Biochemist: The target is the GIY-YIG domain of UvrABC system protein C from Methanococcoides burtonii.

Its sequence is: ELPGVYLMKDISDNIIYIGKAKSLKKRVSQYFQSSKNHSSKTRAMVRKIADVDYIVTESEVAALILEANLVKKNRPHYNI

The starting minibinder is: QFDNEGNMRGVFRSENLIIYLIRNEDEPSTLMIIVKSKQKMYIHRVPADISEKEVEKTVEELVEKYQ

Here is the predicted structure of the unmutated complex.
């Protein structure tokens, strides 16, 4: 139930996707439970995920701003 | 067991650690063991045909590692 940003990382600790969520726990778990609504790009990404880091923010607006800044800085492969 | 939903089954829970088993049709040869610890989630992948005894052993090892 906490807003924030999640950083999906591969086995080599490279950040491969950055996203934001209203509920970090719920959003990240959904990626792994079902593939039926996932694009082929998303399915390829899920197969590469080795760990996920969360950054809790004080609000959804703060999460939006942080996510944008981290994407700009890191340019993760799956954010294209 | 807890938080069971479709292809996800909770198999361990403590104050600081939660472990789920997930079988995803997109990776049918793989069982995913999801370890949630603090502000991190680790995805441990094992062969889907692993025995239940070997799953229990792996979960115990992960609990020890991430406690």
């Amino acid at each position: 139930e906490l807003p924030g940003v999640y950083l999906m990382k591969d086995i080599s600790d490279n950040i491969i996707y950055i996203g934001k969520a209203k509920s970090l726990k719920k959003r990240v778990s959904q990626y792994f439970q079902s593939s039926k609504n996932h694009s082929s790009k998303t399915r390829a990404m899920v197969r590469k995920i080795a760990d996920v880091d969360y950054i809790v923010t004080e609000s959804e607006v703060a999460a939006l701003i942080l996510e944008a800044n981290l994407v700009k800085k890191n340019r993760p492969h799956y954010n294209i | 067991q807890f938080d069971n939903e479709g292809n996800m089954r909770g198999v361990f829970r403590s104050e600081n650690l939660i472990i789920y088993l997930i079988r995803n049709e997109d990776e049918p040869s793989t069982l995913m063991i999801i370890v949630k610890s603090k502000q991190k989630m680790y995805i441990h992948r094992v062969p889907a045909d692993i025995s239940e005894k070997e799953v229990e052993k792996t979960v115990e090892e992960l609990v020890e590692k991430y406690q």

Structural biologist: All structures and binding outcomes here come from computed models of the complex, not from measurements.

Biochemist: What happens with N24->E in a binder loop and R45->D in strand 4?

Structural biologist: Predicted binding is far weaker. Originally, binder N24 hydrogen-bonds to the backbone of target F32, and binder R45 to that of target V46 and I49. The mutant cannot be placed reliably, perhaps because carboxylates cannot donate hydrogen bonds to backbone carbonyls. The starting design remains the current lead.

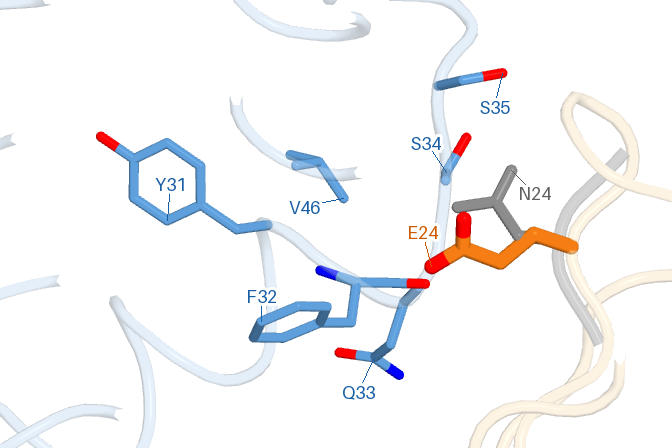
N24->E is overlaid on the earlier pose near target F32 and Q33, with the old side chain gray, the new one orange and target residues blue. Dashes in these pictures mark polar contacts in a single prediction; the text counts only contacts that most of the models share.

Biochemist: How about the loop substitutions F2->Y and E27->F?

Structural biologist: They are predicted to boost binding, and this mutant becomes the current lead. Binder E27 rests against target R47, whereas F27 spreads across target R43, V46 and R47. An aromatic ring plausibly suits the valine and the long arginine side chains. Binder position 2 makes no lasting contact either way, though its contribution cannot be separated out.

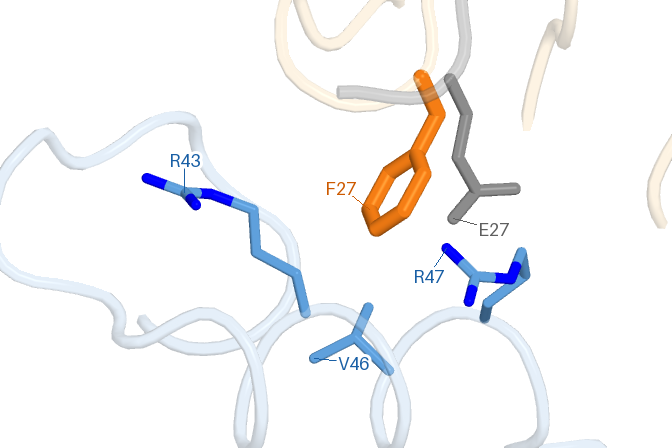
E27->F is shown beside target R43, V46 and R47.

Biochemist: And adding D26->E in the loop with Y42->H in strand 4?

Structural biologist: Predicted affinity rises, so both are carried forward. The longer binder E26 keeps the contact with target R43 and also reaches H38. Binder Y42 only leans on target D51, while H42 hydrogen-bonds to it and to the backbone of target A50. Either the extra reach or the new bonds could account for the gain.

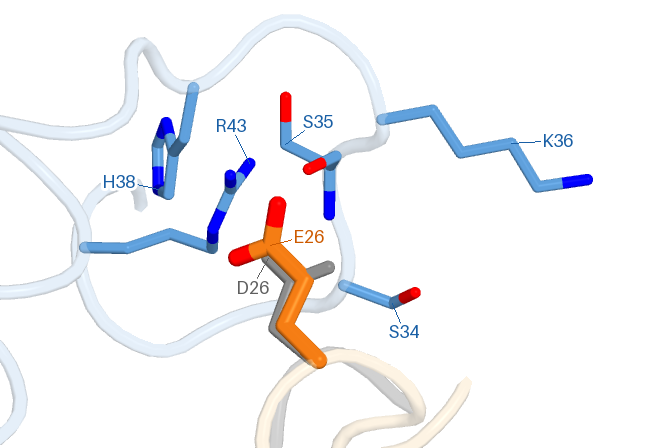
D26->E appears with target S35, H38 and R43.

Biochemist: What about D3->E, V59->A and the reversal H42->Y?

Structural biologist: Together they are predicted to stabilize the complex, making this the current lead. In its loop, binder E3 forms a salt bridge to target K25 that the shorter D3 lacks. Binder M8 and Y20 also settle against that lysine, while binder E26 loses its packing. Restoring binder Y42 gives up the histidine's hydrogen bonds, and position 59, in the binder's helix, has no stable contact before or after. The gains around target K25 may outweigh the losses.

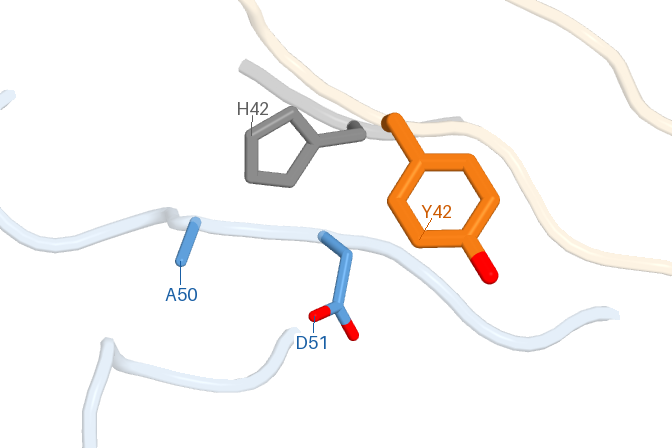
H42->Y is drawn next to target A50 and D51.

Biochemist: How do I43->L and R45->P fare in strand 4?

Structural biologist: Predicted affinity falls sharply, and neither is kept. Like the isoleucine, binder L43 touches target F32 and pairs with the backbone of target A50. Binder P45, however, loses the arginine's bonds to target V46 and I49. Proline has no hydrogen-bond donor and fits strands poorly, so it is the likelier cause.

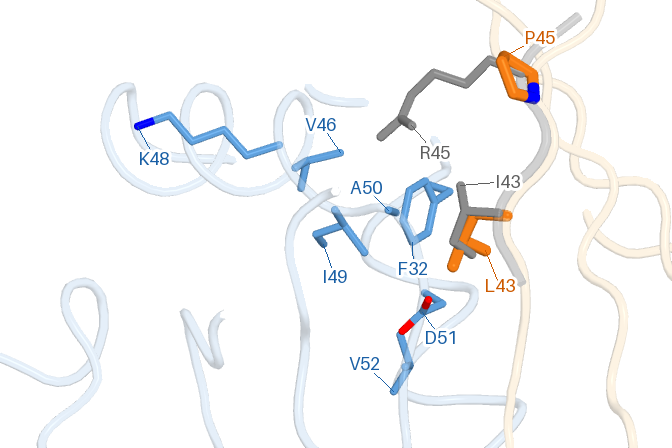
I43->L and R45->P are shown with target F32, V46, I49 and A50.

Biochemist: Near the binder's N-terminus, what do Y2->H and E3->A do?

Structural biologist: They are predicted to diminish binding greatly. Binder A3 cannot form the salt bridge to target K25, and H2 loses the tyrosine's glancing contact with it. The binder shifts, and its M8 and Y20 stop packing there too. This suggests that the acid helps organize the patch around the lysine.

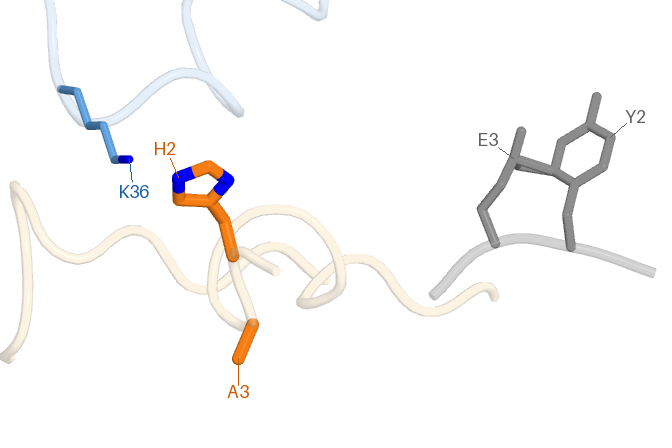
Y2->H and E3->A appear near target K36, with the old binder laid onto the new pose.

Biochemist: Suppose strand 4 takes Q39->G, M41->L and I43->F.

Structural biologist: That is predicted to be very harmful. In the current lead, these positions pair backbone to backbone with target Y54, V52 and A50, while their side chains cover target Y54, V28 and F32. No dependable arrangement emerges for the mutant. Glycine may loosen the strand, and the reshaped hydrophobic side chains may fit poorly.

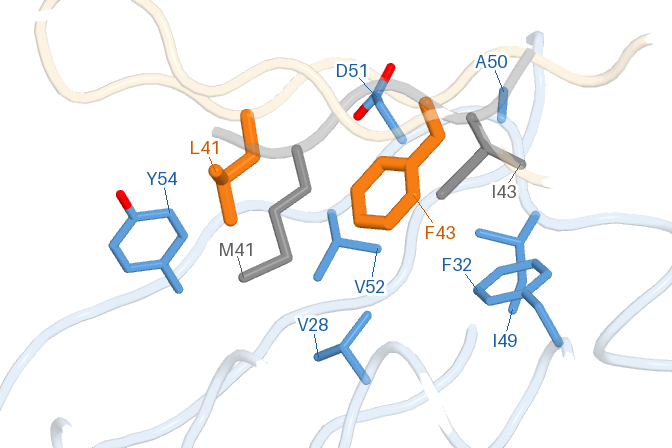
M41->L and I43->F are overlaid on the earlier pose beside target V28, F32 and Y54.

Biochemist: What comes of I22->F, N24->D and K40->P?

Structural biologist: Predicted binding is much weaker, with the binder's position left uncertain. Binder I22, in strand 2, normally nestles against target S29, F32 and Q33, and binder N24 bonds to the backbone of the last two. Binder K40 forms salt bridges with target D51 and D53. Proline removes that charge and may distort strand 4, but all three substitutions could contribute.

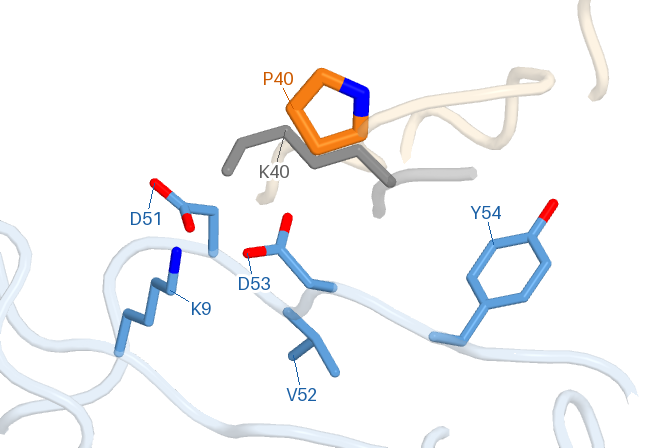
K40->P is superimposed on the earlier pose near target K9, D51 and D53.

Biochemist: And K36->H in a loop, together with M41->N?

Structural biologist: The pair is predicted to destabilize the complex severely, and no clear binding mode remains. Binder K36 only grazes target Y54, whereas binder M41 lies against both V28 and Y54 of the target. Putting a short, polar asparagine on that hydrophobic surface seems the more costly change.

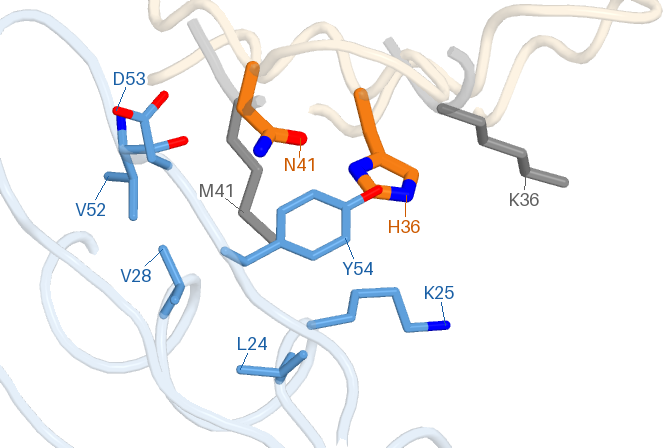
M41->N and K36->H are set on the earlier pose with target V28, V52 and Y54.

Biochemist: What about Y20->F in strand 2 with N24->D?

Structural biologist: Predicted affinity falls steeply. In the current lead, binder Y20 hydrogen-bonds to target K25, and binder N24 to the backbone of target F32 and Q33. The substitutions roughly preserve shape but remove a hydroxyl and an amide donor. Those polar groups may therefore matter, although the mutant's model is too uncertain to show its contacts.

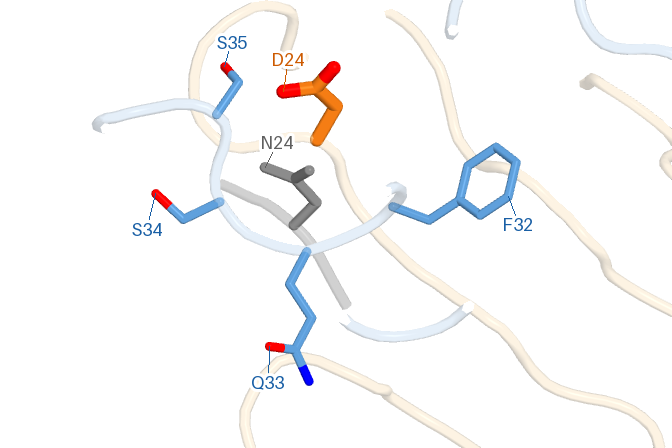
N24->D is shown beside target F32, Q33 and S34.

Biochemist: How does the mutant with Q39->L, K40->N and R45->F do?

Structural biologist: Its predicted binding is far weaker, without a trustworthy docking geometry. It replaces the glutamine lying on target Y54, the lysine attracting target D51 and D53, and the arginine bonding to the target backbone. Leucine and phenylalanine generally suit strands, but they probably cannot make up for the lost polar interactions.

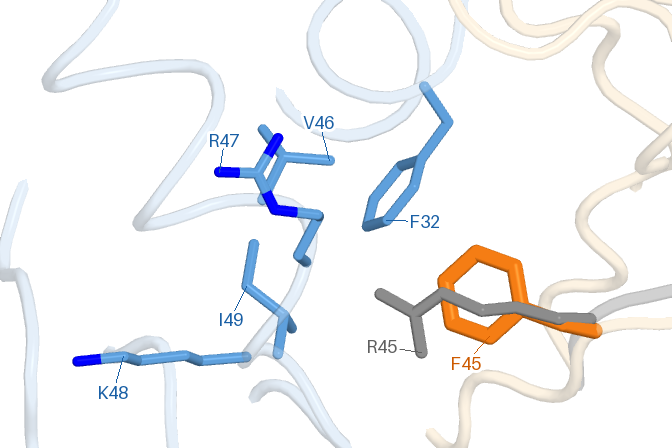
R45->F is overlaid on the earlier pose near target V46, R47 and I49.

Biochemist: What if Q39->G is paired with K40->E?

Structural biologist: This is predicted to diminish binding drastically, and the binder finds no convincing placement. Binder E40 would put a negative charge where lysine bridges target D51 and D53, so repulsion is plausible despite the nearby target K9. Binder G39 also has no side chain to lay on target Y54.

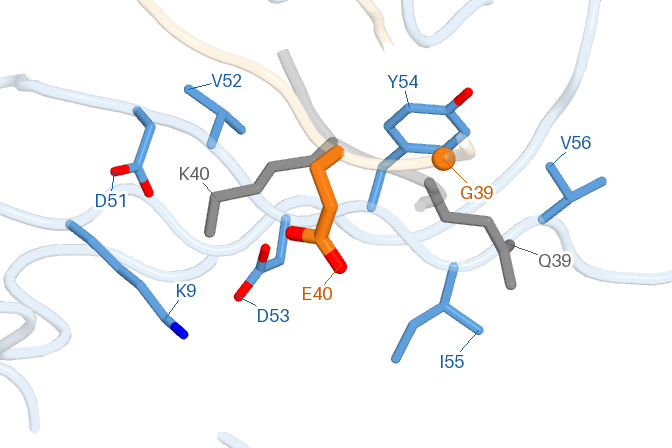
K40->E and Q39->G are mapped onto the earlier pose by target D51, D53 and Y54.

Biochemist: And I43->Y with R45->V?

Structural biologist: They are predicted to be highly harmful. Tyrosine may be too bulky where binder I43 fits against target F32 and A50, and valine cannot reproduce the arginine's bonds to target V46 and I49. Both ideas rest on the current lead, since the mutant's interface is unresolved.

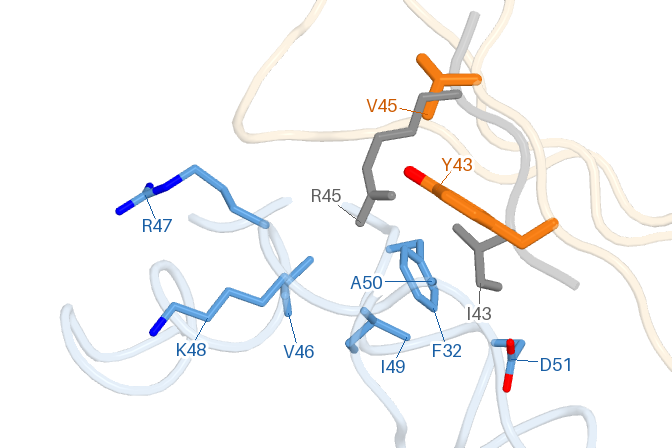
I43->Y and R45->V are laid over the earlier pose with target F32, V46 and A50.

Biochemist: What is the effect of M32->T, Q39->W and R45->F?

Structural biologist: Predicted affinity falls a long way, leaving no reliable complex to inspect. Binder M32, in strand 3, touches target S29, which threonine may not reach. Tryptophan could in principle stack on target Y54 in place of binder Q39, but nothing suggests a rescue, and binder F45 lacks the arginine's hydrogen-bond donors.

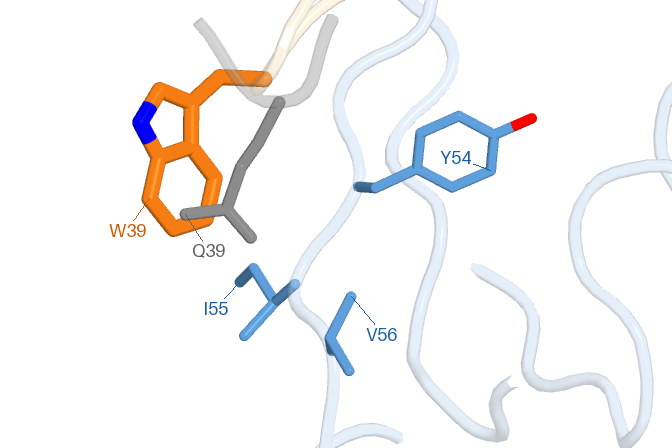
Q39->W appears alongside target Y54, I55 and V56.

Biochemist: Back in the loop, what about N24->E and F27->D?

Structural biologist: These are predicted to destabilize the complex greatly, and the binder's location becomes doubtful. They remove the amide that bonds to the backbone of target F32 and Q33, and the ring now resting on target S35 and R43. Acids might seem suited to the target's arginines, but charge apparently does not replace those specific contacts.

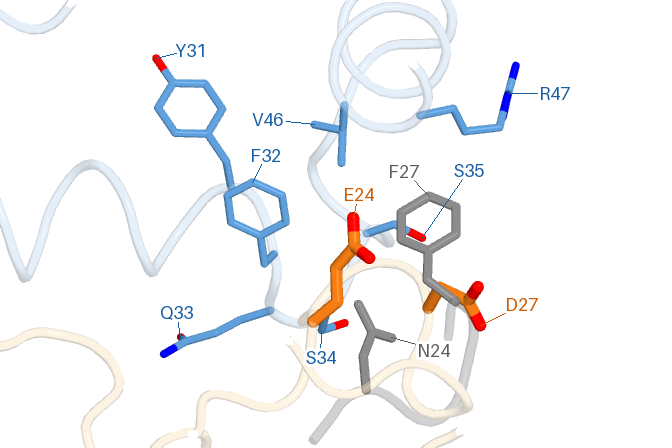
N24->E and F27->D are superimposed on the earlier pose near target F32, Q33, S35 and R47.

Biochemist: How do I43->Q and R45->Y turn out?

Structural biologist: Predicted binding is much weaker, with no well-defined fit, so the current lead stands. Binder Q43 would bring a polar amide to target F32 in place of isoleucine's hydrocarbon. Binder Y45 offers a hydroxyl, but its rigid ring probably cannot mimic arginine's reach to the backbone of target V46 and I49.

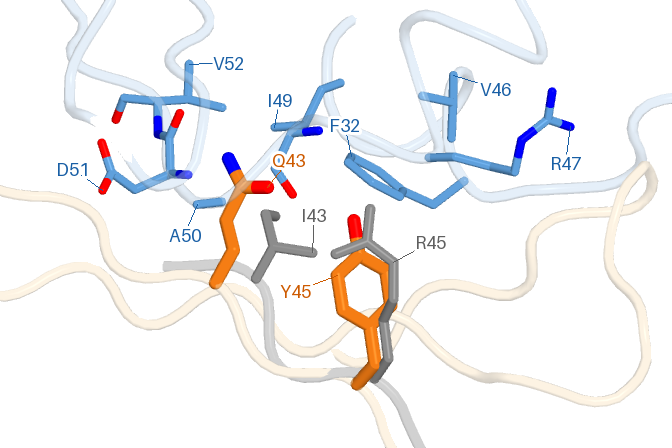
I43->Q and R45->Y are overlaid on the earlier pose beside target F32, V46, I49 and A50.

Biochemist: Which design is best overall?

Structural biologist: It is the mutant carrying F2->Y, D3->E, D26->E, E27->F and V59->A, with position 42 back to tyrosine. Its predicted binding is far stronger than the starting design's, and its interface is modelled with confidence.

Its sequence is: QYENEGNMRGVFRSENLIIYLIRNEEFPSTLMIIVKSKQKMYIHRVPADISEKEVEKTAEELVEKYQ

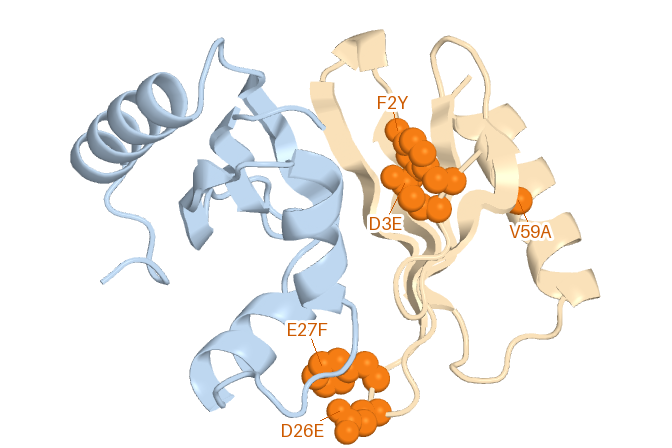
The whole final complex shows the target in pale blue and the binder in pale orange, with side chains that differ from the start as orange spheres.

Biochemist: So what does this target want from a binder?

Structural biologist: The predictions favor a binder strand that pairs with the backbone of target A50, V52 and Y54. Along it, binder Q39 covers target Y54, and the hydrophobic binder M41 and I43 meet target V28, Y54 and F32. A positive binder K40 faces target D51 and D53, while binder R45 donates hydrogen bonds to the backbone of target V46 and I49.

Around that strand, they favor an aliphatic binder I22 and an amide at binder N24, both beside target F32 and Q33. The predicted gains come with changes at the edges: an aromatic binder F27 near target R43, a longer acid at binder E26 bonding to target S35 and K36, and an acidic binder E3 joining M8 and Y20 around target K25.

Since the substitutions come in groups, each residue's role is an inference. Still, the predictions argue against glycine or proline in the pairing strand, acids at binder positions 24 and 40, polar or aromatic replacements for I43, a small polar residue at 41, and giving up E3 or R45.